# Nanobody changes at the surface of a bacterial class I glutamine amidotransferase

The surface that the binder covers on this bacterial class I glutamine amidotransferase consists mainly of loops and helices, with a small contribution from a strand. It mixes charged, aromatic and small nonpolar side chains. All structures and binding effects described here are computed predictions, not measurements.

Target sequence, possibly a single domain: MNPAPFLILETGRPVPSLRRYGRFPHWIRVAAGLEEHETVVVDVEHGGALPDPHGFAGVLVTGSAAFVTDHAEWSERSAAWLRQTAHDDLPVFGICYGHQLLAHALGGEVAYNPAGRESGTIELELQPQAAQDPLFQGLPQHFAAHATHLQTVLRAPDGAEVLARSPLDGCHAFRWGRQAWGVQFHPEFATHHMRGYVRARADCIGRHGGCARSIERAVSAAPLARQLLRRFVRQARLSSAQPVAKQG

Starting nanobody: QVQLVESGGGLVQTGGSLRLSCAASGRTFSRYNMGWFRQAPGKEREFVSSIMKDGGITFYANSVKGRFTISRDNAKNTVYLQMNSLKAEDTAVYYCAAVELGSDFYDPPEGYDYWGQGTQVTVSS

In silico complex, binder last:
Amino acid sequence: MNPAPFLILETGRPVPSLRRYGRFPHWIRVAAGLEEHETVVVDVEHGGALPDPHGFAGVLVTGSAAFVTDHAEWSERSAAWLRQTAHDDLPVFGICYGHQLLAHALGGEVAYNPAGRESGTIELELQPQAAQDPLFQGLPQHFAAHATHLQTVLRAPDGAEVLARSPLDGCHAFRWGRQAWGVQFHPEFATHHMRGYVRARADCIGRHGGCARSIERAVSAAPLARQLLRRFVRQARLSSAQPVAKQG
Amino acid sequence: QVQLVESGGGLVQTGGSLRLSCAASGRTFSRYNMGWFRQAPGKEREFVSSIMKDGGITFYANSVKGRFTISRDNAKNTVYLQMNSLKAEDTAVYYCAAVELGSDFYDPPEGYDYWGQGTQVTVSS
Repeated sequence: MNPAPFLILETGRPVPSLRRYGRFPHWIRVAAGLEEHETVVVDVEHGGALPDPHGFAGVLVTGSAAFVTDHAEWSERSAAWLRQTAHDDLPVFGICYGHQLLAHALGGEVAYNPAGRESGTIELELQPQAAQDPLFQGLPQHFAAHATHLQTVLRAPDGAEVLARSPLDGCHAFRWGRQAWGVQFHPEFATHHMRGYVRARADCIGRHGGCARSIERAVSAAPLARQLLRRFVRQARLSSAQPVAKQG
Repeated sequence: QVQLVESGGGLVQTGGSLRLSCAASGRTFSRYNMGWFRQAPGKEREFVSSIMKDGGITFYANSVKGRFTISRDNAKNTVYLQMNSLKAEDTAVYYCAAVELGSDFYDPPEGYDYWGQGTQVTVSS
């Protein structure tokens, strides 16, 4: 019996200087402990067709340099698809752009972050409701994560539970329903990915009041944030093995 | 497609002010993120300012922050750059640029699809 694969919606590419390390689906597979044959990748930005989600154990949505607020045609099609997927109670995990896209799909509000660009290895603070969340339970109240983003979820969707925040971003993680998660940070980043992003964005960081050299020096491992991807895979497989019965 | 035409350039003394305009035609202006760039002789084109299509979010190069103000009027299909406290280093050809689908590195010229012909700003002592 072959377990159902995970679907990865690819919404963008890493900065060019990190291309030698592969693309976001590869970074996700490494962090999540998934083999290539255990995933199906759809490049939604470049015309990939959105499949029926019900054949997959779960859905992951990558980051992107694109802006959700630009309402690109491929982005709006993906949002409508994600809305239905989440309402059907399929496991979803959105990362950075994917977090924002999921929030937008479910009626939340995405905008440019009033606090500016957040970059580097930052400290997350778990909210009280995270103690009962299937992915976040048992994590310490404070832990490190890698972030690189200019936009934010200003308001989580109605009915969502906000699970984490940072000093610069009040909705760093949320869950909607039983198993639709979004995280603003990058659990798929290793330290060399985060340093590469700080270097690639150094001019933008400076224009938003940051110091790229200091941020790069402060980059450190974020193993607990990275662990969330393995937790999602495990949770999605358990849910897939014990599906809720549907009325025909 | 969108066409962009800059105007308002000219000769001005140090400490003076100019207001640049960029008129857009062809496609719905409100769908575009807009930017201003400048190029001095012998230098590469550099970012000056940008304004997002949602109208409330602006970005500025450090060299112009506090002196320049970008704004847009969607009803007139126009983006403006108010330039105050001008310095000799502000002398350049100023270009208007547009892109429908932006990127989180809005600074590079490669992120913009449409460009105007430029308008000369010369700041003399």

Residues are numbered sequentially along each chain, not by an antibody convention. Changes are always in the binder, and each mutant is built on and compared with the best design so far.

## 1. Positions 101 and 106

The first mutant changes L to W at position 101 and Y to L at position 106, both in CDR3. The starting design has no reliable placement on the target, so neither original residue has assignable contacts. Predicted binding is weaker. The mutant's placement is also uncertain, leaving no structural explanation, and the starting design stays.

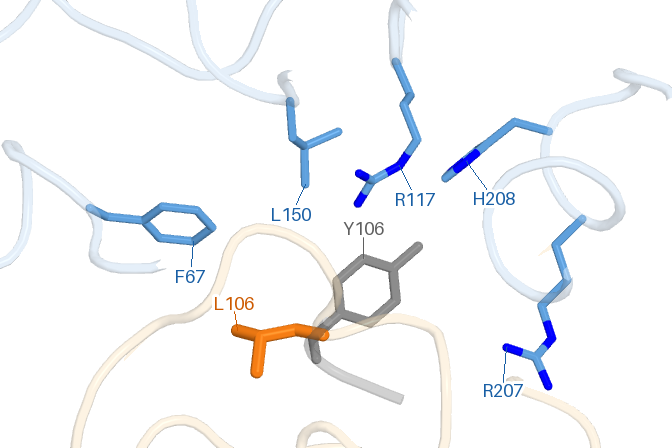
Y to L at position 106 with target F67, R117, L150, R207 and H208, showing the old side chain in gray, the new one in orange and target residues in blue. Here and below, any dashes link polar atoms that lie close in one sampled model; a bond that most other predictions lack is treated as absent in the text.

## 2. Positions 101 and 102

In the same unplaced CDR3, L becomes F at position 101 and G becomes M at position 102. The pair is predicted to be helpful and is carried forward. A defined pose emerges: F101 rests on target A72, while M102 lies against target F67 and hydrogen-bonds through its backbone to target D70. Added nonpolar contact plausibly anchors the loop, though neither change is tested alone.

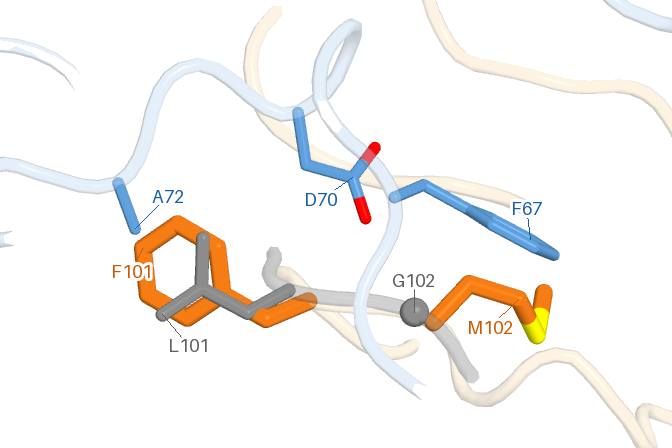
L to F at position 101 and G to M at position 102, with target F67, D70 and A72.

## 3. Positions 101 and 107

F101, which touches target A72, becomes H. D107, which lies against target C204 and R207 and near the like-charged D203, becomes W. This mutant is expected to be a much weaker binder and is dropped. It has no dependable pose; the more polar histidine or the bulky tryptophan could be responsible.

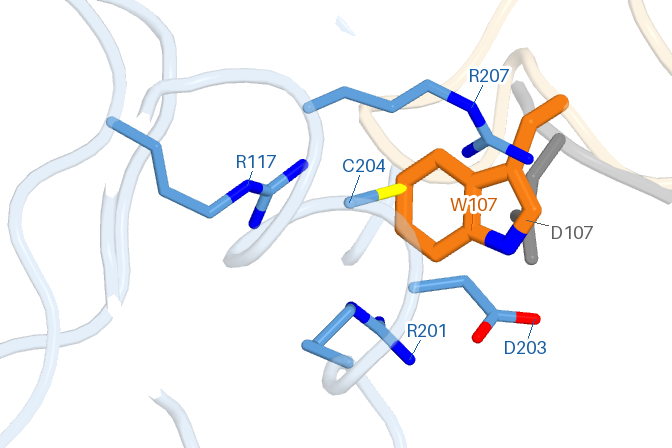
D to W at position 107, overlaid on the earlier pose, with target R117, R201, D203, C204 and R207.

## 4. Positions 33, 52 and 107

The changes are N to H at position 33 (CDR1), M to Y at position 52 (CDR2) and D to N at position 107. N33 hydrogen-bonds to target D70, M52 contacts target Y112, and D107 sits by target D203, C204 and R207. The combination is predicted to be harmful and is discarded. With the pose now uncertain, no single cause can be identified.

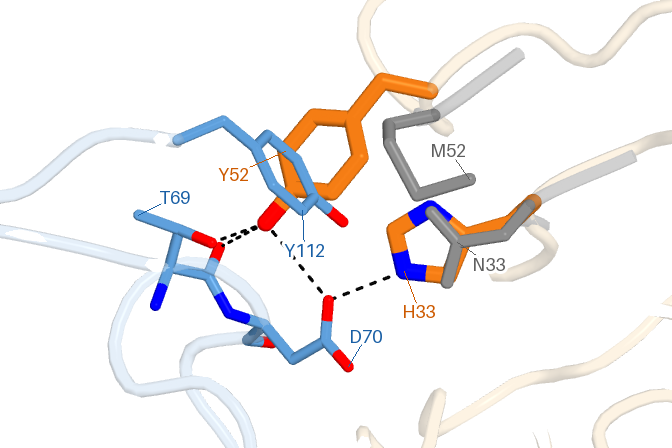
N to H at position 33 and M to Y at position 52, with target T69, D70 and Y112.

## 5. Positions 57, 103 and 104

This mutant takes I to L at position 57 (CDR2), S to A at position 103 and D to M at position 104. I57 touches target Y112, and S103 grazes target A65 and F67. D104 lies against those same two residues, forms backbone hydrogen bonds with target A65 and R117, and makes salt bridges with target R117 and R201.

Predicted binding is much weaker, and the mutant is rejected. No clear pose survives. Methionine cannot pair with arginine, making the lost charge a likely contributor.

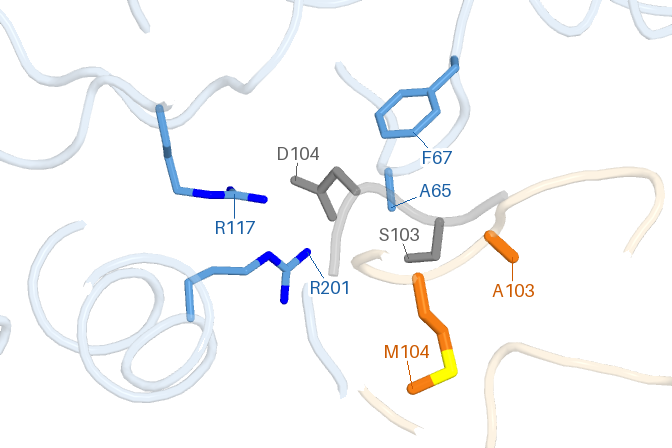
S to A at position 103 and D to M at position 104, overlaid on the earlier pose, with target A65, F67, R117 and R201.

## 6. Positions 108 and 111

In CDR3, P becomes D at position 108 and G becomes E at position 111. Neither original residue touches the target consistently. Predicted binding is stronger, and both changes are kept. The new residues also lack steady contacts, although S103 settles onto target A65 and D104 loses its backbone hydrogen bond to target R117. The contacts offer little explanation; altered loop shape or extra negative charge near an arginine-rich surface may matter.

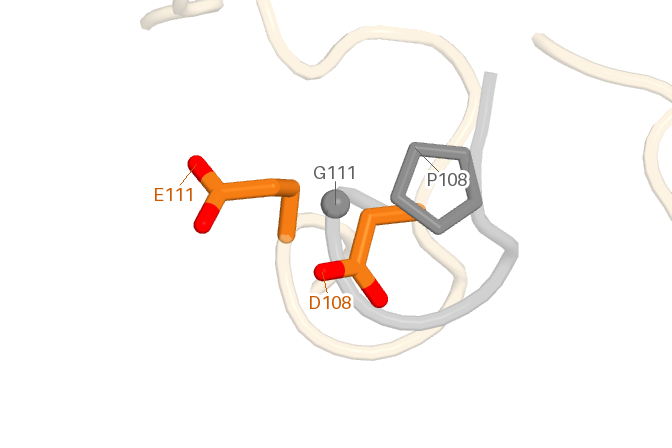
P to D at position 108 and G to E at position 111, with no target residue close enough to draw.

## 7. Positions 33 and 52

N33, now only brushing target D70, becomes D, and M52, against target Y112, becomes K. The result is expected to be a much stronger binder and becomes the best design so far.

K52 forms a salt bridge with target D70, which probably outweighs placing the like-charged D33 nearby, although the changes are not separated. Binder Y106 and the backbone of binder Y60 gain hydrogen bonds to target R207. Binder F59 leaves target Y112 and H208, and M102 loosens from target F67.

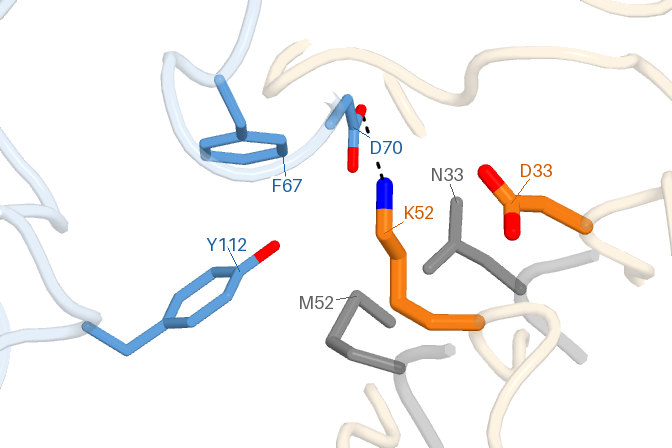
N to D at position 33 and M to K at position 52, with target F67, D70 and Y112.

## 8. Positions 105 and 107

F105, resting on target P14, V15 and A65, becomes G. D107, now salt-bridged to target R201, becomes Y. These changes are predicted to be harmful and are not kept.

G105 only skims target R201. Y107 contacts target R201 and C204 and hydrogen-bonds to R201 and the A200 backbone. Hydrogen bonds from binder K65 to target R207 and binder D104 to target R201 disappear. The tyrosine's contacts apparently cannot offset losing a nonpolar anchor and a charge pair.

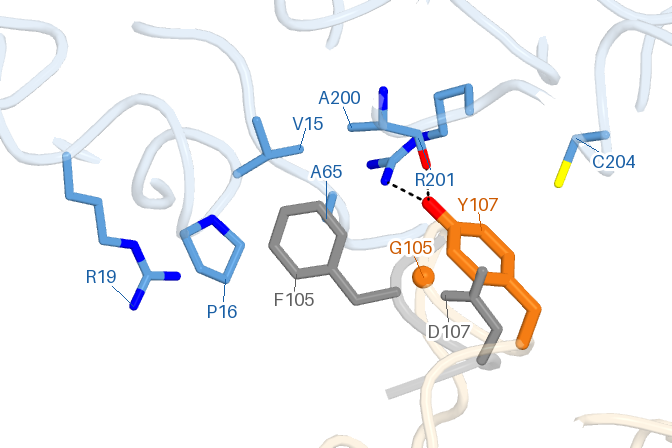
F to G at position 105 and D to Y at position 107, with target V15, P16, R19, A65, A200, R201 and C204.

## 9. Positions 59, 102 and 103

Here F changes to K at position 59 (CDR2), M to Y at position 102 and S to F at position 103. F59 contacts target L150, M102 lightly touches target F67 and D70, and S103 sits on target A65. Predicted binding is far weaker, so the mutant is set aside. Its pose is unresolved. Crowding at position 103 or a charge beside the target leucine may contribute.

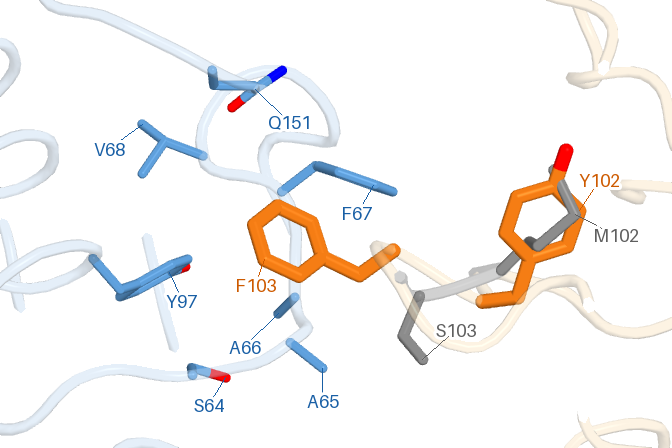
M to Y at position 102 and S to F at position 103, overlaid on the earlier pose, with target residues including A65, F67 and Y97.

## 10. Positions 59 and 104

F59, against target L150, becomes L, and D104 becomes N. D104 contacts target A65 and F67, pairs with target R117, and makes backbone hydrogen bonds to target A65 and R201. The pair is predicted to be very harmful and is dropped. The model no longer places the binder reliably. Asparagine keeps aspartate's size but not its charge, again suggesting that the salt bridge matters, though the lost ring at position 59 may too.

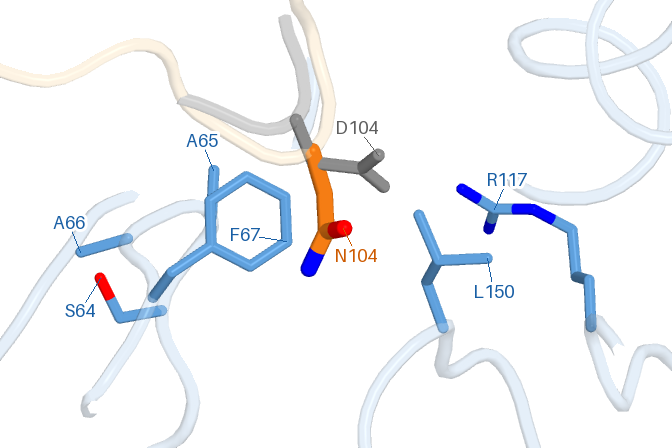
D to N at position 104, with target residues including A65, F67 and R117.

## 11. Positions 57, 102 and 106

The changes are I to Y at position 57, M to T at position 102 and Y to F at position 106. I57 touches target Y112, and M102 grazes target F67 and D70. Y106 lies against target C204 and R207, hydrogen-bonding to the latter. This mutant is expected to be a stronger binder, and all three changes are carried forward.

Y57 stays on target Y112, T102 remains peripheral, and F106 retains only target C204. Binder F59 gains contact with target F67, while binder Y60 and K65 also lose hydrogen bonds to target R207. Better aromatic packing may more than compensate.

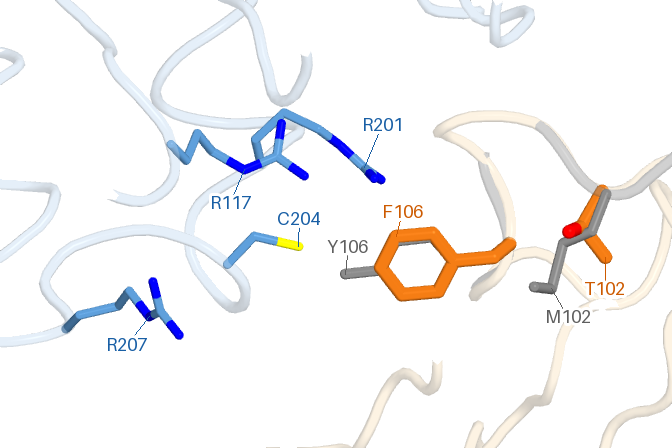
M to T at position 102 and Y to F at position 106, with target R117, R201, C204 and R207.

## 12. Positions 57 and 101

Y57, on target Y112, becomes F, and F101, on target D70 and A72, becomes M. Predicted binding is much weaker, and neither change is kept. Both new residues retain the same partners, while F59 shifts from target F67 to Y112. That shift may contribute, but the contacts do not explain so large an effect.

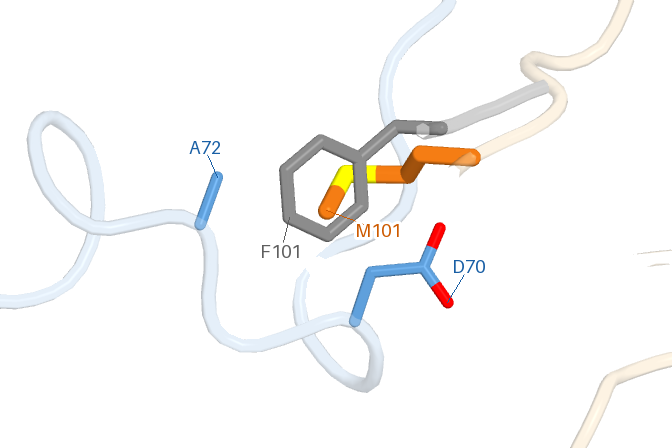
F to M at position 101, with target D70 and A72.

## 13. Positions 57 and 108

Y57, against target Y112, becomes Q, and D108, without a steady partner, becomes S. The mutant is expected to be a weaker binder and is discarded.

Q57 still reaches target Y112, S108 has no lasting contact, and F59 again moves from target F67 to Y112. Binder N62 loses its hydrogen bond to the target D203 backbone, and F106 leaves target C204. Target R201 gains a salt bridge with D104 and contact with F105, which seemingly do not make up for these losses.

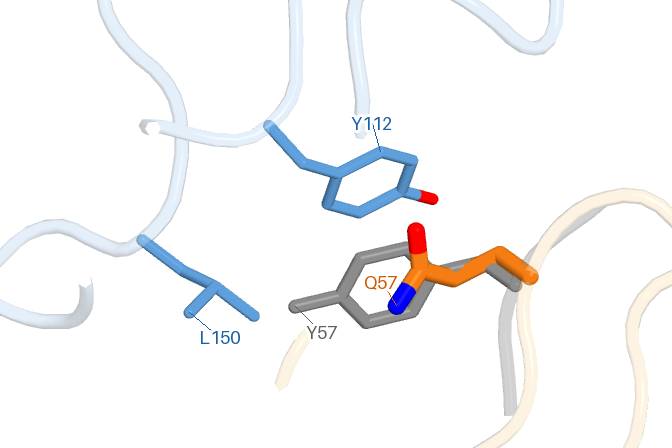
Y to Q at position 57, with target Y112 and L150.

## 14. Positions 103 and 104

S103, on target A65, becomes I. D104, which pairs with target R117 and contacts target A65, F67 and R201, becomes N. Predicted binding is far weaker, and the mutant is rejected. The pose becomes uncertain, as in every mutant lacking D104, although the bulkier isoleucine could also interfere.

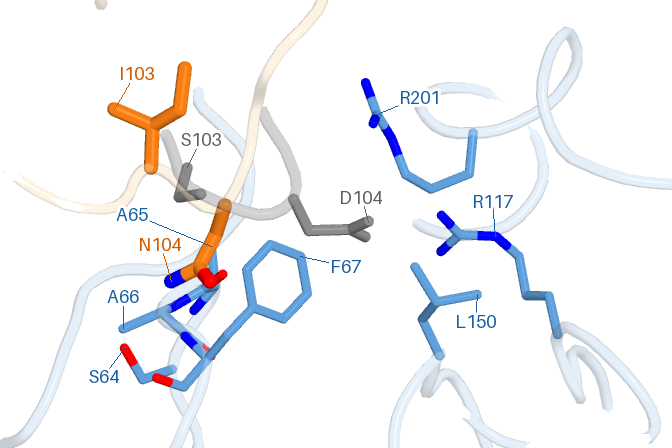
S to I at position 103 and D to N at position 104, overlaid on the earlier pose, with target residues including A65, F67, R117 and R201.

## 15. Positions 103 and 105

S103, on target A65, becomes A, and F105, on target V15, P16 and A65, becomes Y. The pair is predicted to be very harmful and is not kept. A103 still touches target A65, whereas Y105 keeps A65 but trades target V15 and P16 for R201. The added hydroxyl may suit that nonpolar patch poorly, though losing the serine hydroxyl could also matter.

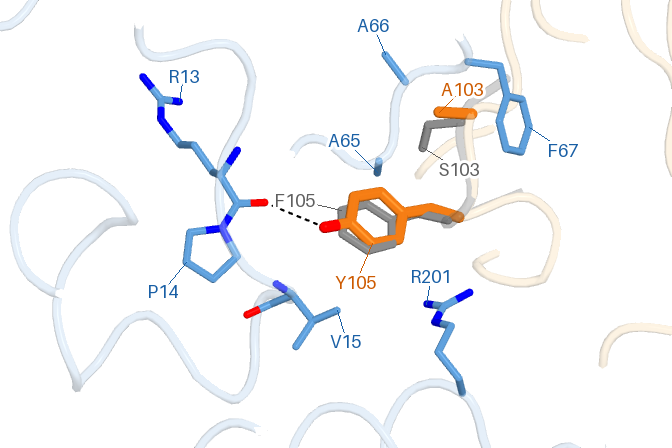
S to A at position 103 and F to Y at position 105, with target residues including V15, A65 and R201.

## What the predictions favor for this target

The best design overall is mutant 11, which combines the changes from mutants 2, 6, 7 and 11, with T replacing M at position 102. It has a confidently modelled interface and is expected to be a much stronger binder than the start.

Final nanobody: QVQLVESGGGLVQTGGSLRLSCAASGRTFSRYDMGWFRQAPGKEREFVSSIKKDGGYTFYANSVKGRFTISRDNAKNTVYLQMNSLKAEDTAVYYCAAVEFTSDFFDDPEEYDYWGQGTQVTVSS

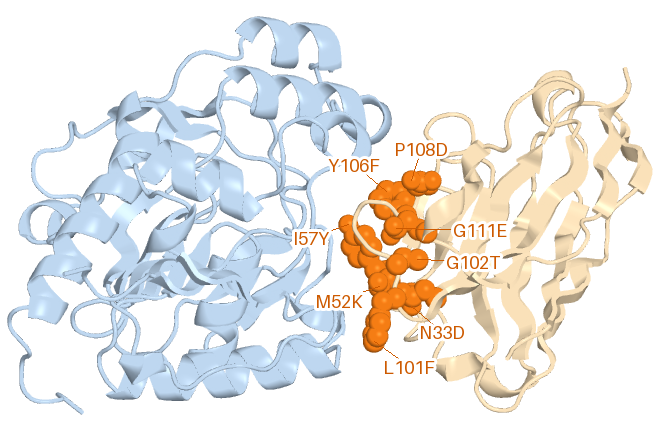
The final complex, with the target in pale blue, the binder in pale orange and side chains that differ from the start as orange spheres.

Because every mutant combines changes, preferences at single positions are inferences. The predictions favor complementary charges: binder D104 against target R117, D107 against target R201, and K52 against target D70. Around these they favor aromatic side chains, with binder Y57 on target Y112, F59 on F67 and L150, F101 on D70 and A72, F105 on V15, P16 and A65, and F106 on C204. A small serine at position 103 suits target A65, and framework N62 hydrogen-bonds to the target D203 backbone. Acidic residues at binder positions 108 and 111 are favored together despite lacking steady contacts.

The predictions argue against removing the charge at positions 104 or 107, enlarging position 103, or replacing Y57, F59, F101 or F105, even with similar side chains.